# Editing a minibinder against a Bacillaceae flavodoxin domain-containing protein

The target is a flavodoxin domain-containing protein from Bacillaceae: MKTLILYESKHGTVAHAASILAESLNGEVVAVKLSDDNIPPLAGFDAVILGGSIYFGKIQKTMSRYIVKNRQELLRKKLGLFICGAHPDQKEREKELQQAYPKELMIQAAAADILGYQIHIQELNLLEAIIVKSILGLKEDKDGLDRGKIEAFARKMNK

The starting minibinder is: MTLDELIAKGDELIGESRAVLRSEGDVDEAEVFRILREETFVLLRLQAIMKTESGEERERAEEEYEKVRELLLELFFSYMGYNN

The predicted pose of the binder on its target:
Amino acid sequence: MKTLILYESKHGTVAHAASILAESLNGEVVAVKLSDDNIPPLAGFDAVILGGSIYFGKIQKTMSRYIVKNRQELLRKKLGLFICGAHPDQKEREKELQQAYPKELMIQAAAADILGYQIHIQELNLLEAIIVKSILGLKEDKDGLDRGKIEAFARKMNK
Amino acid sequence: MTLDELIAKGDELIGESRAVLRSEGDVDEAEVFRILREETFVLLRLQAIMKTESGEERERAEEEYEKVRELLLELFFSYMGYNN
């Protein structure tokens, strides 16, 4: 099985989740950030995994534009779909996942899940840093990536 | 700002936060950042009052602090989840 992971990441969490996921996938894996210049053609891959974050009810624009352009070919692949996000309420996280990708892709997907989150304090802008340190009281980086969910996602893709 | 003014502003921001959180569609990113920035300012000023004052003034500041903090964190984690 040859797998393409296409992701978009602002603070590196989605990229980190994609890297861990790649280590658990069978066969050859190519991981590419959608904002990079050299997106390989889908024809060379048996499986495609899409990964991003929700921005106020919507996946990143680079991801949504890619999906629109490549919809028919994506529907012919073994498909994995994930997001990263830190919303504390499980129902809201599930709602975010169900709204992240078009319904046709979600129905086709062999795996779809929320793989967790990270907070990297040095990556935060000034306002975010004040909120995290002064209001939330966080003193060190937070790693909330769900390794169990990443491994389960990979098992579904490996079948 | 006086404590009364901070409480009035905090209550206004709570309402704005709830409106954004109820939104089912497109949300104005600049508006969310404005609300978060203003809530942060109010919370830091309330914190300062809580550290320097006692009695009723401290208690009133603490009550408003917890109310605004709850909405700020809900809005912040909704935003943070989208940007990670």

All structures and binding effects here are computed, and only experiments could confirm them.

## Step 1. Leu72→Ser/Tyr82→Met

What happens when the binder takes Leu72→Ser/Tyr82→Met, in helix 3 and the tail beyond it? Predicted binding is far weaker, so the starting design remains the running best.

Leu72 originally rests against the target's Ile131, while Tyr82 has no consistent partner. The variant cannot be placed reliably on the target. Trading a hydrophobic leucine for a small polar serine is a plausible cause, but the effects of the two edits cannot be separated.

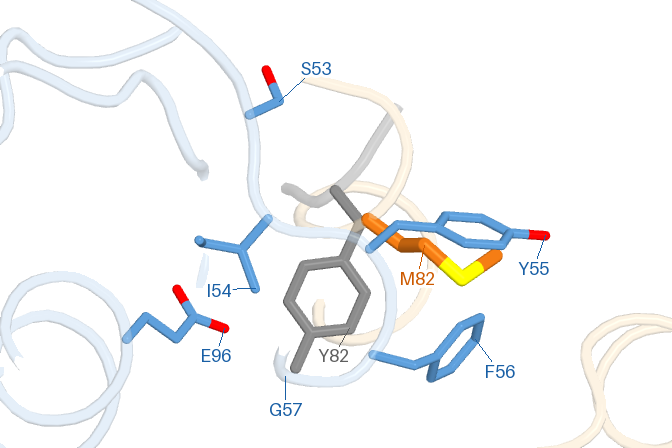
Tyr82→Met, laid onto the earlier design's pose near target Ile54, Tyr55 and Phe56, with the old side chain gray, the new one orange and target residues blue. Throughout, dashed lines are the polar contacts of just the one model drawn; some don't hold up in repeat predictions, and the text doesn't count them.

## Step 2. Phe76→Lys

How does helix 3 respond to Phe76→Lys? This is a much poorer predicted binder, and the edit is dropped.

Phe76 lies against the target's Glu128, Ile131 and Val132; with lysine, no dependable binding arrangement emerges. Lysine could in principle pair with the glutamate, but it probably cannot replace a broad ring covering two hydrophobic side chains.

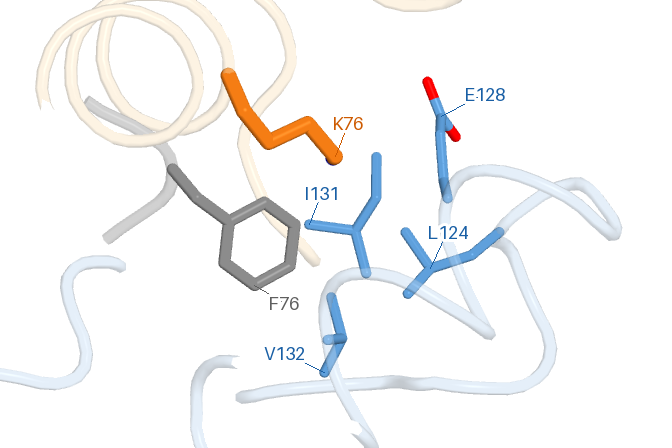
Phe76→Lys beside target Glu128, Ile131 and Val132.

## Step 3. Gln47→Lys/Gly81→Phe

What would you expect from Gln47→Lys/Gly81→Phe, in helix 2 and the tail? Predicted binding is about the same, and neither edit is kept.

Gln47 only grazes target Ser134, whereas lysine hydrogen-bonds to its backbone. Gly81 brushes target Ile54, whereas Phe81 meets target Ala86 and makes a backbone hydrogen bond to target Ser53. Elsewhere, binder Asp26 loses a salt bridge, and binder Ser78 and Asn84 lose hydrogen bonds, so gains and losses may cancel.

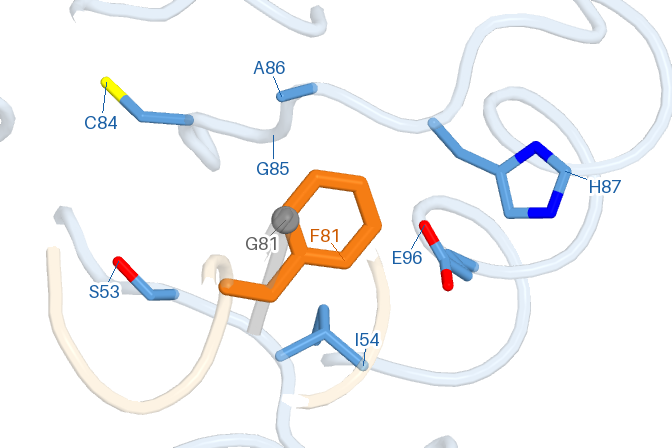
Gly81→Phe among target Ser53, Ile54, Ala86 and His87.

## Step 4. Val27→Leu

Does Val27→Leu, in the loop before helix 2, make a difference? It leaves predicted binding essentially unchanged, so valine stays.

Valine touches the target's Phe56, and the longer leucine reaches its neighbour Tyr55 too. Binder Leu75 and Ser78 also meet Phe56, but hydrogen bonds to target His87 and Thr13 disappear. Either aliphatic side chain seems adequate beside these rings.

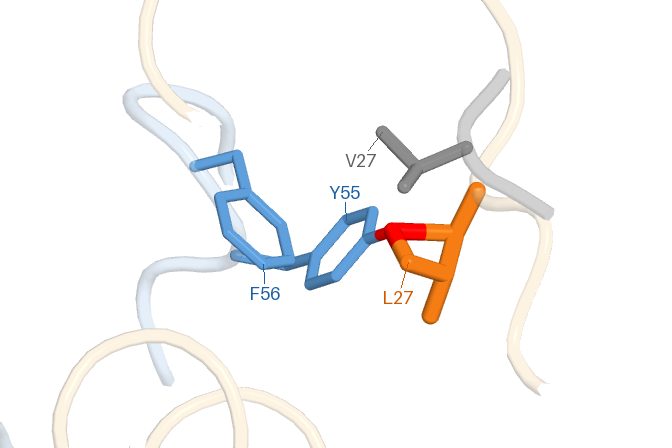
Val27→Leu by target Tyr55 and Phe56, with the old binder laid onto the new pose.

## Step 5. Leu72→Phe

What if helix 3 gains a ring through Leu72→Phe? Predicted binding becomes much weaker, and the running best keeps its leucine.

Leu72 contacts target Ile131, but the variant's position is too uncertain to assign contacts. Since phenylalanine is also hydrophobic, size or shape is the likely problem. The serine in step 1 fits a preference for leucine's dimensions, though it comes with a second edit.

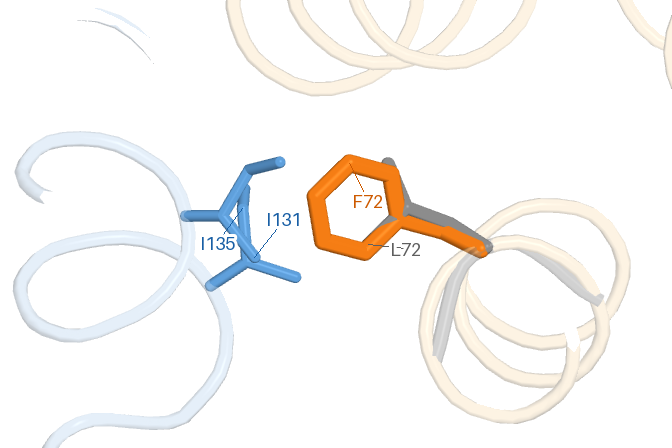
Leu72→Phe near target Ile131 and Ile135, with the variant laid onto the earlier design's pose.

## Step 6. Glu29→Gly/Leu36→Val

How does the binder fare with Glu29→Gly/Leu36→Val, both in helix 2? It is a far poorer predicted binder, and both edits are discarded.

Beforehand, Glu29 has no stable target contact and Leu36 only skims target Leu127 and Ile131. Afterwards, there is no convincing model of the complex. Such light contacts do not explain the loss. Glycine and valine both favor helices less than the residues they replace, so helix 2 itself may suffer.

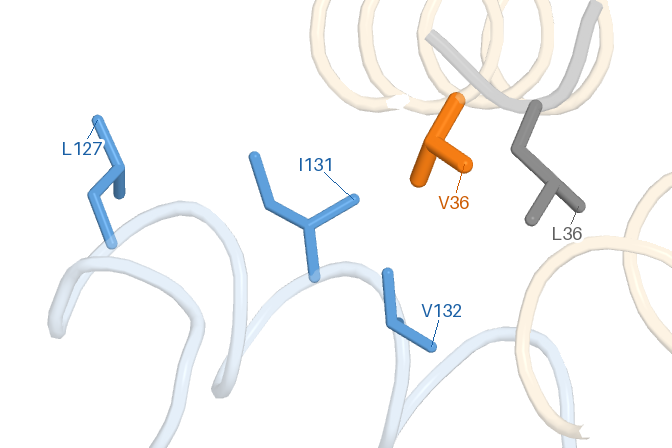
Leu36→Val facing target Leu127, Ile131 and Val132.

## Step 7. Tyr65→Phe

What comes of removing a hydroxyl from helix 3 with Tyr65→Phe? Predicted binding holds level, and the edit is not adopted.

Tyrosine lightly touches target Ser134 and Ile135, while phenylalanine makes no lasting contact. Binder Glu74 picks up a contact with target His87. At this edge of the interface, the hydroxyl appears to contribute little.

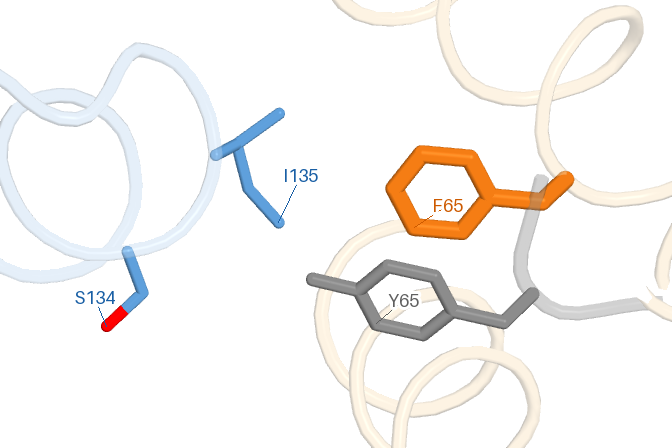
Tyr65→Phe near target Ser134 and Ile135.

## Step 8. Tyr82→Arg

What does a positive charge in the tail, Tyr82→Arg, do? Predicted binding is stronger, and this variant becomes the running best.

Where tyrosine has no regular partner, arginine lies against target Tyr55 and forms a salt bridge with target Glu128. Binder Val20, Val27 and Phe33 also gain contacts, with target Phe56, Tyr55 and Leu127 respectively. Together these apparently outweigh the nearby like charge of target Lys10 and lost polar links to target Lys58 and His87.

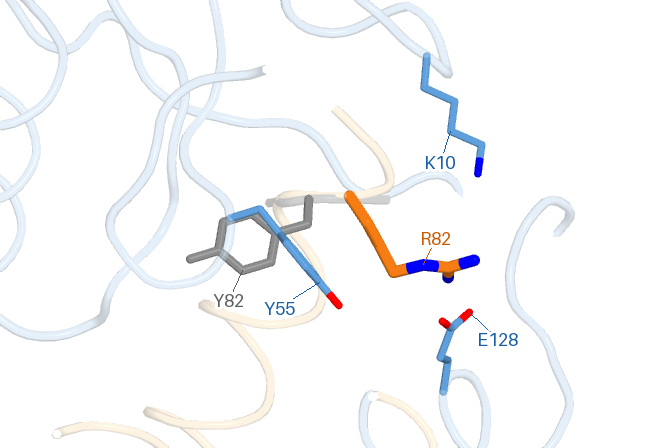
Tyr82→Arg among target Lys10, Tyr55 and Glu128, with the old binder laid onto the new pose.

## Step 9. Asn84→Leu

With Arg82 in place, what follows from Asn84→Leu at the binder's C-terminus? There is no appreciable change in predicted binding, so asparagine remains.

Both residues use their backbone to hydrogen-bond with target Ser9, Thr13 and Val14. Leucine gives up a separate hydrogen bond to Thr13 but adds contacts with target Gly12, Cys84 and Tyr117. Meanwhile, target Glu128 exchanges its salt bridge with binder Arg82 for hydrogen bonds with binder Tyr79 and Asn83. The trade looks roughly even.

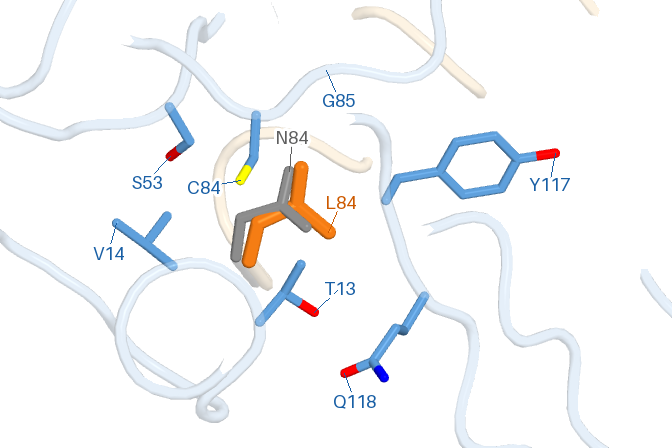
Asn84→Leu beside target Thr13, Ser53, Cys84 and Tyr117.

## Step 10. Phe33→Val/Leu75→Phe

What if helix 2 loses a ring and helix 3 gains one, through Phe33→Val/Leu75→Phe? The pair makes a better predicted binder, and both edits join Arg82 in the running best.

Phe33 sits against target Leu127, which valine hardly reaches. At binder position 75, both side chains contact target Phe56. Binder Tyr79 gains a hydrogen bond to target Glu128, while binder Leu36 eases off target Ile131. Ring-to-ring packing with Phe56 is an attractive explanation, but neither edit is tested alone.

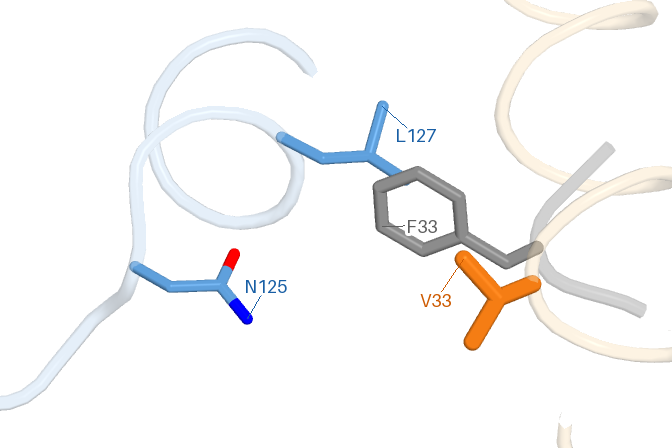
Phe33→Val next to target Asn125 and Leu127.

## Step 11. Leu36→Glu

How does an acidic side chain in helix 2, Leu36→Glu, play out? Predicted binding is far weaker, and leucine is retained.

Glutamate actually makes fuller contact with target Leu127 and Ile131 than leucine does. However, pressing a charge against hydrophobic residues probably strips away its water without supplying a partner. The binder loop also loses links to target Tyr55, Lys58 and Lys61. Closer contact need not help when the chemistry is mismatched.

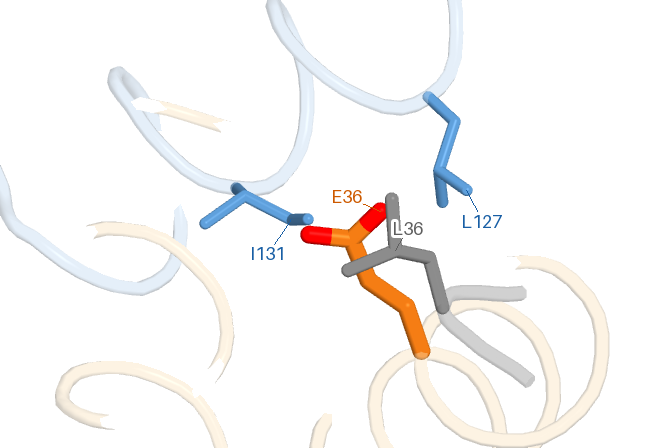
Leu36→Glu facing target Leu127 and Ile131.

## Step 12. Ser78→Leu

Where does Ser78→Leu, in helix 3, leave the design? It is a poorer predicted binder, so the running best stands.

Serine touches target Phe56, and leucine adds target His87, while binder Glu24 loses its backbone hydrogen bond to target Lys58. The extra bulk may shift how the binder sits, though the contacts do not settle the cause.

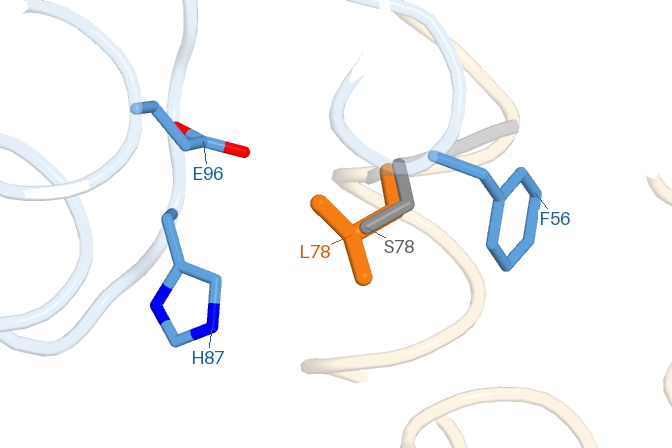
Ser78→Leu near target Phe56, His87 and Glu96.

## Step 13. Arg37→Lys

Does exchanging positive residues in helix 2, Arg37→Lys, matter? Predicted binding stays much as it is, and the edit is set aside.

Arginine just brushes target Leu127, and lysine lies more fully against it. Neither forms a salt bridge with the target, so either flexible chain presumably serves.

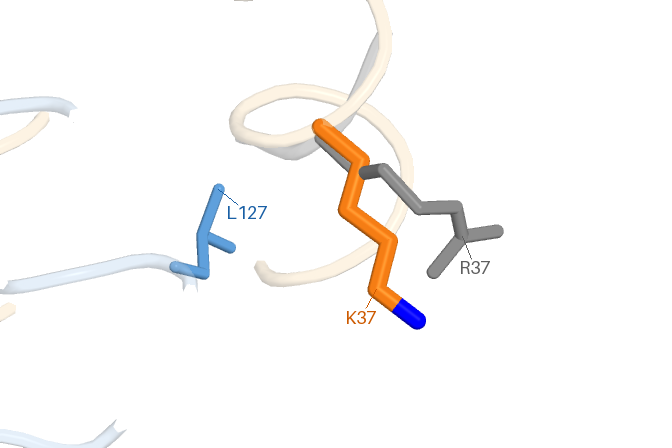
Arg37→Lys beside target Leu127.

## Step 14. Tyr79→Arg

What is the effect of Tyr79→Arg, near the end of helix 3? The result is stronger predicted binding, and the edit enters the running best.

Tyrosine contacts target Phe56 and hydrogen-bonds to target Glu128. Arginine keeps Phe56, adds target Tyr55 and takes over the Glu128 salt bridge from binder Arg82. Binder Ser78 and Gly81 gain backbone hydrogen bonds with target Phe56 and Ile54, although binder Asn84 loses its backbone pairing with target Thr13. Arginine likely suits this spot because it can lie along aromatic rings while offering its charge to an acid.

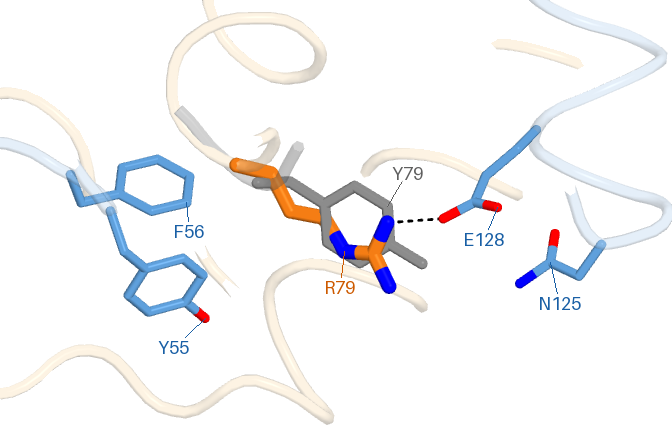
Tyr79→Arg among target Tyr55, Phe56 and Glu128.

## Step 15. Asn84→Gln

What about lengthening the C-terminal side chain with Asn84→Gln? Predicted binding is comparable, and the edit is not carried forward.

Asparagine's backbone now bonds to target Ser9 and Lys10. Glutamine keeps Ser9, pairs instead with the target backbone from Gly12 to Val14, and reaches target Ser53, Tyr117 and Gln118. These added contacts do not explain the flat outcome; as with leucine, a mobile chain end may gain little from them.

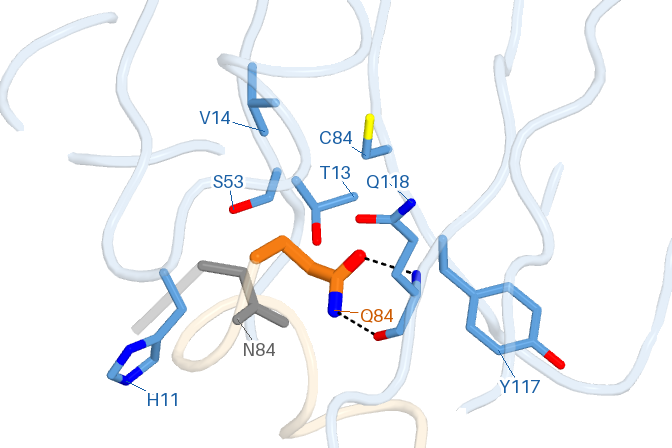
Asn84→Gln near target Thr13, Val14, Ser53, Tyr117 and Gln118.

## What the target wants from a binder

The best design overall carries Phe33→Val/Leu75→Phe/Tyr79→Arg/Tyr82→Arg and is a far better predicted binder than the start: MTLDELIAKGDELIGESRAVLRSEGDVDEAEVVRILREETFVLLRLQAIMKTESGEERERAEEEYEKVRELLLEFFFSRMGRNN

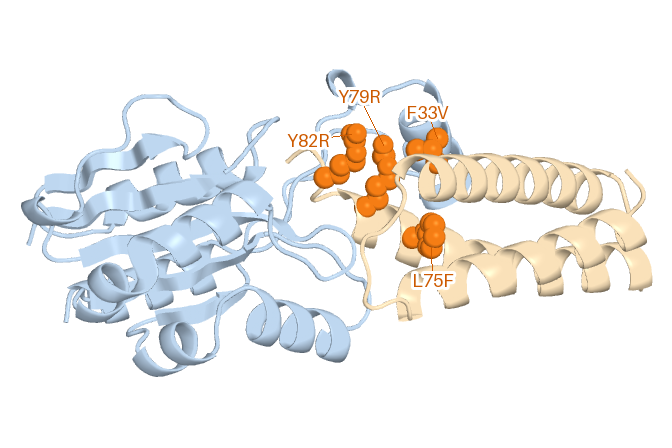
The final complex, with the target pale blue, the binder pale orange and side chains that differ from the start as orange spheres.

The predictions favor hydrophobic cover for the target helix bearing Leu127, Ile131, Val132, Ile135 and Leu136. On the binder, that means keeping the ring of Phe76, a leucine-sized side chain at 72 and leucine at 36. Binder Leu43, Arg69, Leu73 and Phe77 extend this cover in the model, though none is varied.

Around target Tyr55, Phe56 and Glu128, they favor arginine at binder positions 79 and 82, a small residue at 78, and Phe75 together with Val33. The binder's tail attaches largely through its backbone, and positions 27, 37, 65 and 84 tolerate the alternatives tried.

They disfavor lysine at 76 and glutamate at 36, which put charge against hydrophobic surface, as well as extra bulk at 72 or 78. The paired edits Leu72→Ser/Tyr82→Met and Glu29→Gly/Leu36→Val are also ones to avoid, as each makes predicted binding much weaker.